# Side-chain changes in a minibinder against release factor glutamine methyltransferase

The target was release factor glutamine methyltransferase from a Gammaproteobacteria bacterium.

Target sequence: MSISIREALAEGAGLQRVSDSWKLDTELLLAHCLGRSREYLFSWPTRTLSTGQLETFRGYLGRRAQGEPVAYLLGTRQFWGIELRVDSRVLIPRPETELLVERALELGSQSGVDAMHVADLGTGSGAISIALAKANPAWQVTAVELSDVALAVAASNAALLNVHNIEFKLGSWCDELAEGEFDIILANPPYVAEGDQHLTQGDLPFEPSMALIADRQGLGALEKIIDQCRRCLKKDAWLLLEHGFDQQAWLQTHLLEKGFKNICGYKDYAGIDRMICASWAGP

Starting binder sequence: MKKIISDEEFQEKYLERHKERELKRVYKIAQVLVEEAKKEGLITKKEASKLMKRIKELYKRPDNYNSKKLEEEIEKIQELIKKKSQ

Computed backbone of the complex, before any changes:
């Protein structure tokens, strides 16, 4: 028996048990099953599903109800207007991470330098690297990732999107980066403390723990990046770091102690402290 | 000297670009609705032109008020189409 788009969306109410965003989850799954945009669902709520579309949709609802992340079910995630392939090898790109992209692009536009050298530490799916490289074909982006399986996802995404100004490096943070080469180093590193109760909630249990968890109460990766990037940044070049909601004060103090200047924190569009930016004063 | 915007100016521009993307998405819904209704013969070419003009006027005045107004217009168009399809 066929049902309307409105009725199908209502069937997603069972997802409330696993998702605070169950309406959006349902919309994404349904739009995928129809081969249509989310905008189509809002435009035509009375149109009906085929029997095959309904069966596929209810299958996705069942899997989502078991906790599988929507992005992994669909195999894709939108980030900064780019459709990326994702699976359990990589962190699902977050909308708040777009703040890193936006700030890097603004700094580049202000510099008067056409061919920026940029490093993306812990690139994951390649989301940040690809966004920057696509926006600026003259830039040279170095995407660093410790996980060889995650790096494969990033490289595959770049190839699928016909993006060629990215060098992919298997490595830990700045270990394999050249001294004094970079105009911008940025990262969305793991910053969640081991044992944090949020790790059992939502999509997090399905994502790679190494992309989420950092030692030293969530500060370990941030601290190591700050220490190491000083060797690799040009004088007056920029470091941009995404961080947890409660880490900005520590980062401001630590960056100042380590010789950075022009230190500024930024909020995401939910009003939460999310990113810190600082320039390197030089040796 | 390089031209540098302040940190506050950047933060404001970032938030404004987010608002603009959301408004553009709502505008696209309205465009699809009107074009599909015209294609299906539910509204005339003249009616579609009038609706698109109104939608475009609301889109060109970006702020939180205009986003709500644009959403309200979508609902009105949906109701009009529902009546004509009965």
């Amino acid at each position: 028996m066929s049902i309307s788009i409105r009725e199908a969306l209502a069937e997603g109410a069972g997802l409330q048990r696993v998702s605070d965003s169950w309406k959006l989850d349902t919309e994404l799954l349904l739009a995928h099953c129809l081969g249509r945009s989310r905008e189509y669902l809002f435009s035509w709520p009375t149109r009906t599903l085929s029997t095959g579309q309904l069966e596929t949709f209810r299958g996705y609802l069942g899997r989502r109800a078991q906790g599988e992340p929507v992005a992994y079910l669909l195999g894709t995630r939108q980030f900064w207007g780019i459709e990326l392939r994702v699976d359990s090898r990589v962190l699902i790109p977050r909308p708040e991470t777009e703040l890193l992209v936006e700030r890097a692009l603004e700094l580049g536009s202000q510099s008067g330098v056409d061919a920026m050298h940029v490093a993306d530490l812990g690139t994951g799916s390649g989301a940040i690297s690809i966004a920057l490289a696509k926006a600026n074909p003259a830039w040279q982006v170095t995407a660093v990732e410790l996980s060889d399986v995650a790096l494969a996802v990033a490289a595959s995404n770049a190839a699928l999107l016909n993006v060629h100004n990215i060098e992919f490096k298997l490595g830990s943070w700045c270990d394999e980066l050249a001294e004094g080469e970079f105009d911008i180093i940025l990262a969305n590193p793991p910053y969640v403390a081991e044992g944090d109760q949020h790790l059992t909630q939502g999509d997090l249990p399905f994502e790679p723990s190494m992309a989420l968890i950092a030692d030293r109460q969530g500060l370990g990766a941030l601290e190591k990046i700050i220490d190491q990037c000083r060797r690799c940044l040009k004088k007056d070049a920029w470091l941009l770091l995404e961080h947890g909601f409660d880490q900005q004060a520590w980062l401001q103090t630590h960056l100042l102690e380590k010789g950075f200047k022009n230190i500024c924190g930024y909020k995401d569009y939910a009003g939460i402290d999310r990113m810190i930016c600082a320039s390197w004063a030089g040796p | 000297m390089k031209k540098i915007i302040s940190d506050e100016e950047f933060q404001e521009k970032y938030l404004e670009r987010h608002k603009e993307r959301e408004l553009k998405r709502v505008y696209k819904i309205a465009q699809v609705l009107v074009e599909e209704a015209k294609k299906e013969g539910l509204i005339t070419k003249k009616e579609a032109s009038k609706l698109m003009k109104r939608i475009k006027e609301l889109y060109k005045r970006p702020d939180n008020y205009n986003s709500k107004k644009l959403e309200e217009e979508i609902e009105k168009i949906q109701e009009l189409i529902k009546k004509k399809s009965q």

All structures were predicted, and every binding outcome was computed from their interfaces rather than measured.

## Round 1: Q11R, R25H and I29N

In the starting binder, Q11 hydrogen-bonded to the backbone of target K267, R25 lay against target E39 near R38, and I29 touched target E39, F42 and S43. Together, Q11R, R25H and I29N were predicted to weaken binding. The variant could not be placed reliably on the target, leaving the cause unclear, and the starting design was retained.

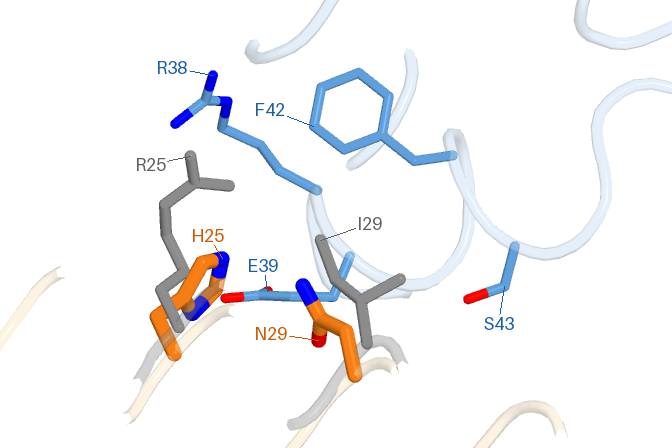
I29N and R25H overlaid on the earlier pose, with old side chains gray, new ones orange, and target R38, E39, F42 and S43 blue. Throughout, dashed lines are the polar contacts of just the one model drawn; the description keeps to bonds found in a majority of the models.

## Round 2: I4H and I29T

I4H replaced a loop residue resting on target Q110, and I29T altered the isoleucine beside target E39, F42 and S43. Predicted affinity rose, and both changes were kept. Binder H4 hydrogen-bonded to Q110 and T29 to E39. Either may have helped by giving a polar target residue a partner while preserving packing.

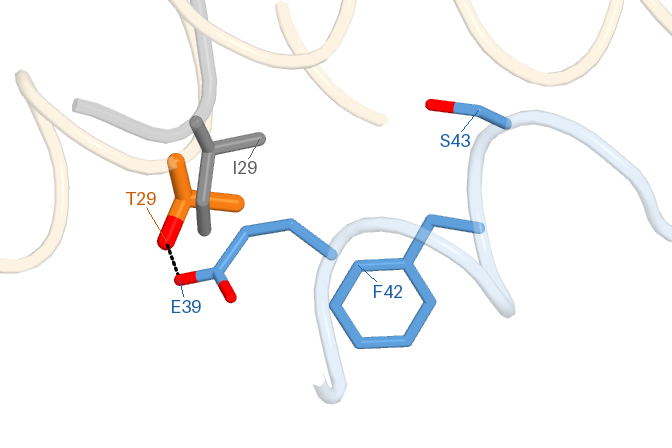
I29T beside target E39, F42 and S43.

## Round 3: E12Q

E12Q removed a charge from a first-helix residue with no lasting target contact. Predicted affinity was essentially unchanged, probably because the glutamine also stayed clear of the target. The change was not kept.

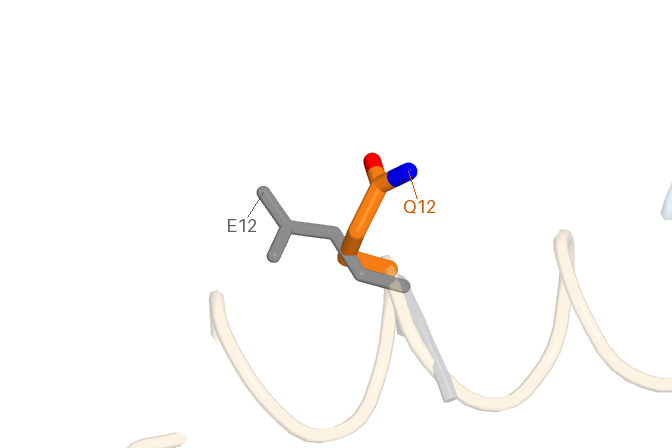
E12Q, with no target residue near enough to draw.

## Round 4: Q11E and I81K

Binder Q11 touched target Y266 and bonded to the K267 backbone, while I81, in the third helix, touched target S43. Q11E with I81K was predicted to diminish binding sharply and was rejected. No dependable complex emerged. Glutamate cannot donate a hydrogen bond as glutamine does, which may have mattered, but the new lysine could also have been responsible.

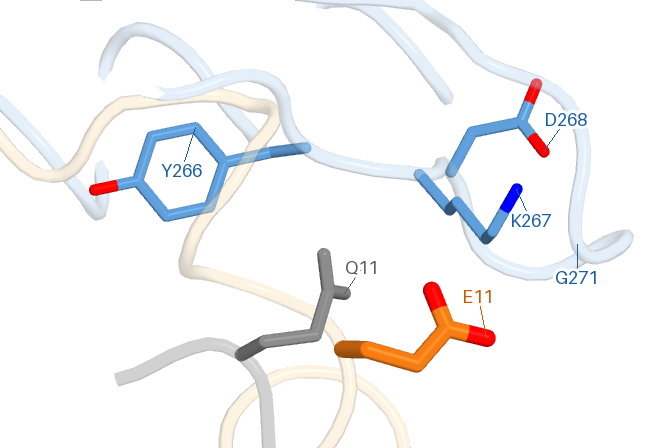
Q11E overlaid on the earlier pose, with target Y266, K267, D268 and G271.

## Round 5: I5L and R21E

I5L changed a loop residue lying on target E106, and R21E reversed a charge paired with target E98 and E102. Predicted affinity fell, and the pair was dropped. Binder L5 still touched E106, but E21 had no partner, so the lost salt bridges were the likelier cause.

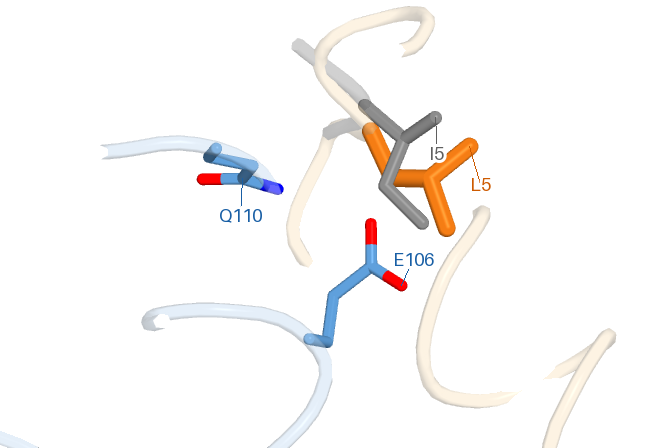
I5L near target E106 and Q110.

## Round 6: R25F

In the best design so far, R25 had no persistent target contact. R25F was predicted to strengthen binding greatly and was carried forward. The ring settled against target R38, E39 and F42. It probably buried surface that the flexible arginine had left open, while removing a positive charge near R38.

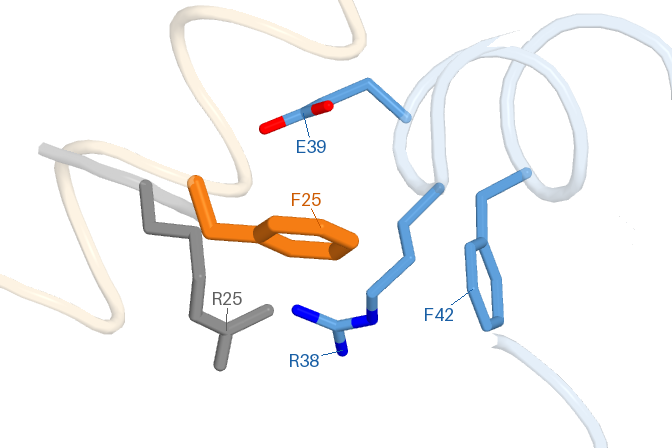
R25F with target R38, E39 and F42.

## Round 7: I5L

Binder I5 now rested on target E106 and made a backbone hydrogen bond to target Q110. On its own, I5L left predicted affinity about level and was not adopted. Leucine kept only the E106 contact, suggesting that the hydrogen bond contributed little.

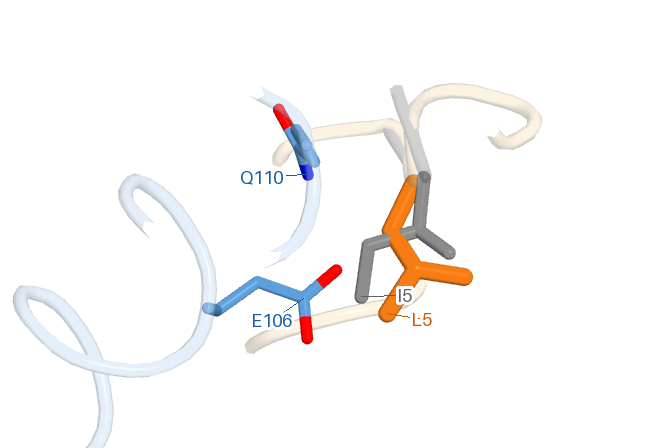
I5L beside target E106 and Q110.

## Round 8: I5L, N66D and K82A

I5L, next to target E106 and Q110, was combined with N66D and K82A at positions outside the interface. No appreciable shift in binding was predicted, and none was kept. Binder L5 again touched E106, while D66 and A82 remained uninvolved.

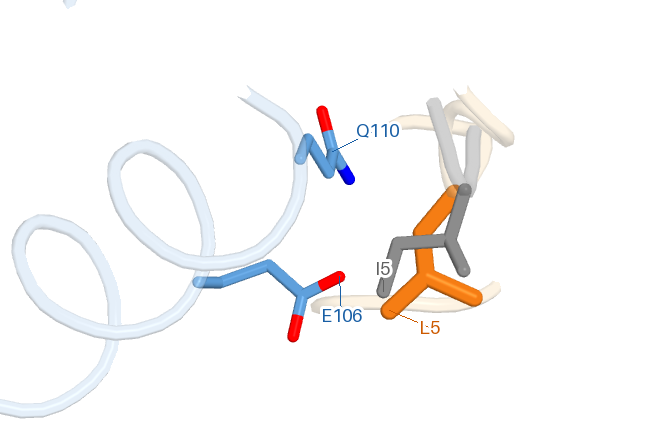
I5L with target E106 and Q110.

## Round 9: F10L and K28L

Binder F10 nestled among target L99, E102, R103, E106 and Y266, and K28 leaned on target E39. F10L with K28L was predicted to weaken binding and was discarded. Binder L28 preserved its contact, but L10 reached only R103 and Y266, so the smaller side chain probably underfilled this site.

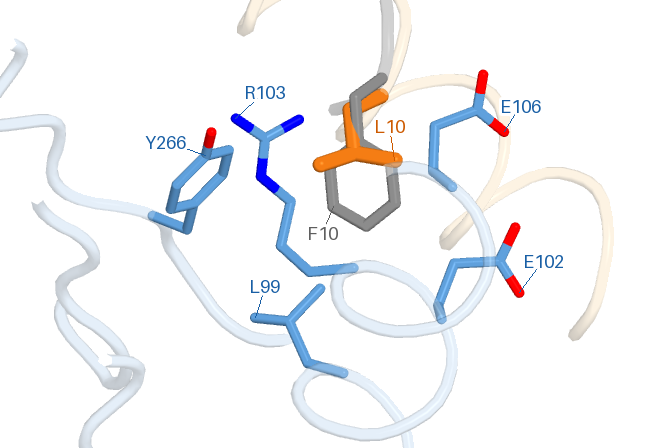
F10L among target L99, E102, R103, E106 and Y266.

## Round 10: D7P and L15K

Binder D7 formed a salt bridge with target R103, hydrogen-bonded to Y266 and touched C264, while binder L15 lay on target Y269. With D7P and L15K, predicted affinity held steady, and neither was kept. Proline retained only packing against C264 and Y266, and lysine merely grazed Y269, so the lost interactions appeared dispensable.

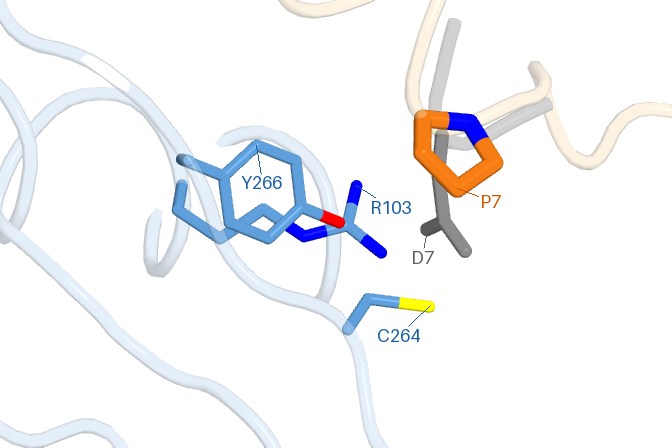
D7P near target R103, C264 and Y266.

## Round 11: D7P

D7P alone replaced the aspartate bonded to target R103 and Y266. Binding was again predicted to stay much the same, and the aspartate was retained. Proline's packing against target C264 and Y266 may have sufficed, and the start of a helix generally accommodates proline.

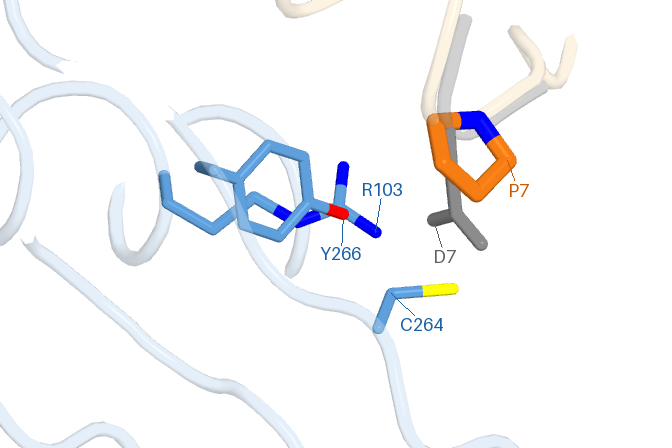
D7P with target R103, C264 and Y266.

## Round 12: I5M, A37G and L42K

I5M altered the residue beside target E106 and Q110, while A37G and L42K altered residues touching target W44. Predicted affinity fell steeply, and the set was rejected. Binder M5 still met E106, but G37 scarcely reached W44 and K42 lost contact. Reduced nonpolar cover of the tryptophan was a plausible cause, and glycine may also have loosened the helix.

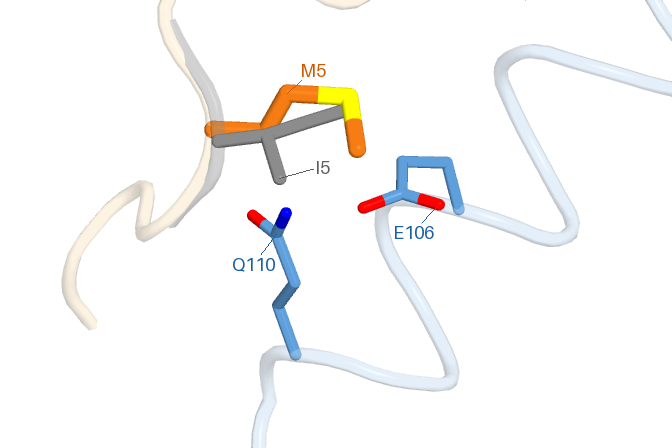
I5M near target E106 and Q110.

## Round 13: I5S, K13L and K28N

Binder I5 contacted target E106 and Q110, K13 brushed E106, and K28 touched target E39. I5S, K13L and K28N had little predicted effect on binding and were not kept. Binder S5 and L13 made no stable contact, whereas N28 still met E39. These positions seemed tolerant, although a regained salt bridge from binder R21 to target E102 may have compensated.

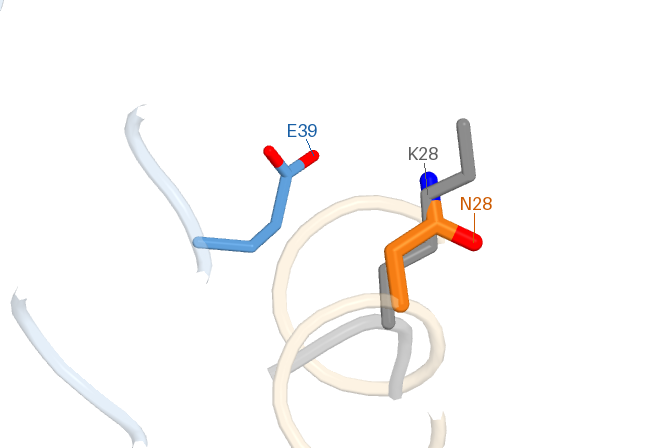
K28N beside target E39.

## Round 14: T29K and L42V

T29K replaced a threonine set against target F42 and S43, and L42V shortened the binder leucine on target W44. The pair was predicted to weaken binding greatly and was dropped. Binder K29 only skimmed the target, V42 lost W44, and F25 and K28 lost target E39. Lysine may have been too long for its site, valine too short, or both.

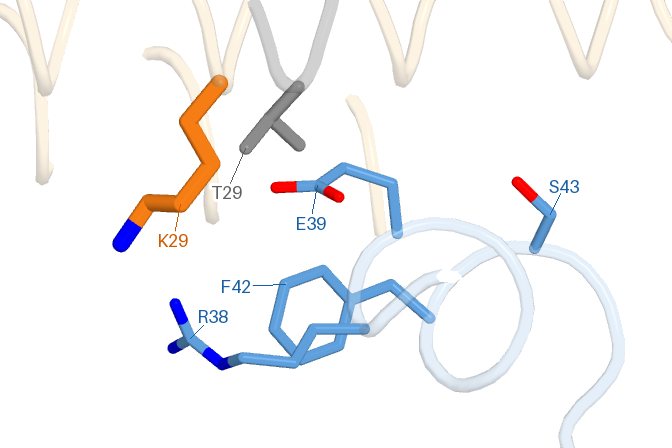
T29K with target R38, E39, F42 and S43.

## Round 15: Q11D, Y14Q and F25K

Binder Q11 bonded to target K267, Y14 touched target L99, E102, D268 and Y269, and F25 covered target R38, E39 and F42. Q11D, Y14Q and F25K brought a large fall in predicted affinity and were rejected. No reliable binding arrangement was found. Losing both aromatic rings probably contributed, though the effects could not be separated.

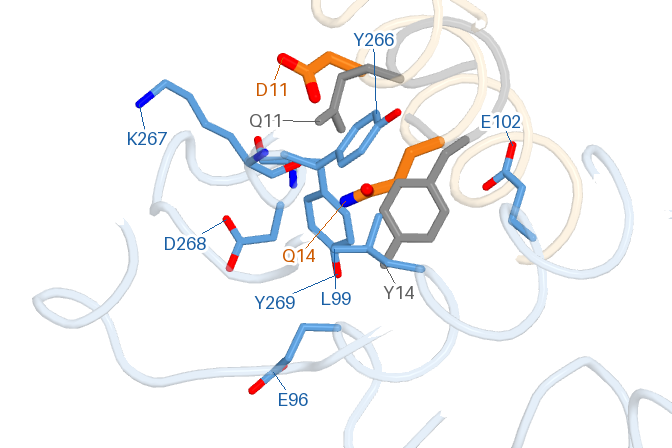
Y14Q and Q11D with target E96, L99, E102, Y266, K267, D268 and Y269.

## Round 16: F10Y, R21V and E36H

F10Y added a hydroxyl to the ring beside target L99 and Y266. R21V removed the partner of target E98, and E36H replaced a glutamate that paired with target R36 and R47 and touched W44. The combination was predicted to diminish binding severely and was discarded. Its placement was uncertain, but lost salt bridges or a crowded hydroxyl could have been responsible.

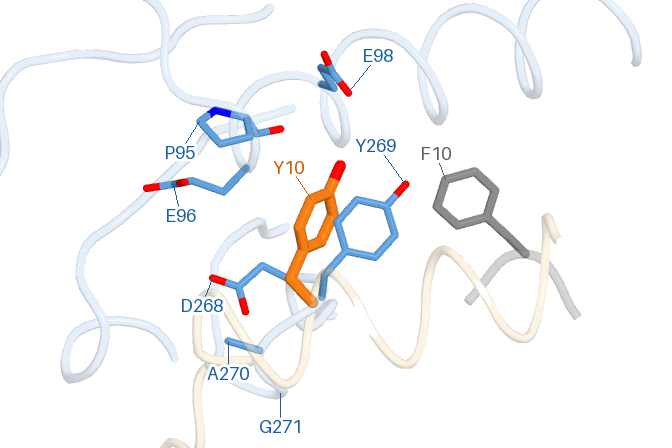
F10Y overlaid on the earlier pose, with target P95, E96, E98, D268, Y269, A270 and G271.

## Round 17: I5L, E16N and P62A

I5L, beside target E106 and Q110, accompanied E16N and P62A at positions without regular target contact. The set was predicted to boost binding and was kept. Binder L5 touched E106, while N16 and A62 stayed off the interface. I5L alone had been neutral, and the contacts did not explain the gain.

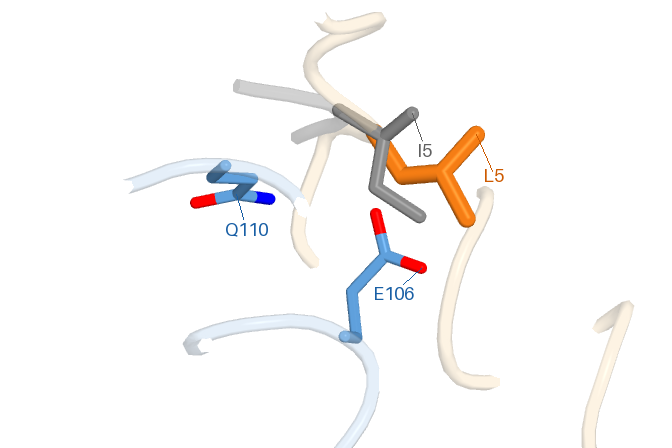
I5L next to target E106 and Q110.

## The design with I4H, I5L, E16N, R25F, I29T and P62A

The best design overall combined the changes from rounds 2, 6 and 17 and was predicted to bind far more strongly than the starting design.

Final binder sequence: MKKHLSDEEFQEKYLNRHKERELKFVYKTAQVLVEEAKKEGLITKKEASKLMKRIKELYKRADNYNSKKLEEEIEKIQELIKKKSQ

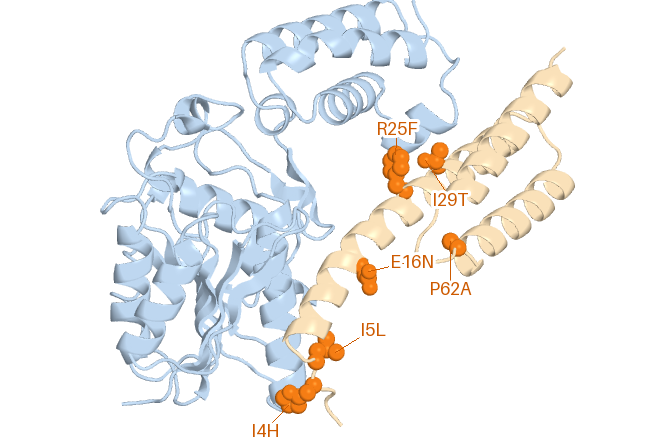
The final complex, with the target pale blue, the binder pale orange and side chains differing from the start as orange spheres.

The predictions favored a long first helix presenting aromatic rings: F10 and Y14 around target L99 and E102, and F25 against target R38, E39 and F42. Only R25F was isolated as a gain. The preferred design also placed a compact threonine at position 29, glutamine at 11 against the target K267 backbone, and nonpolar L33, A37, L42 and I81 around target W44. Its charges were complementary, with binder R17 and R21 facing target E102 and E98, and binder E36 facing target R36 and R47.

Binder positions 5, 7 and 12 tolerated the single changes tried. The predictions disfavored shrinking the aromatic residues, charging position 11, removing the arginine at 21, placing lysine at 29 and thinning the cover on target W44, although each of these cautions rested on changes made in combination.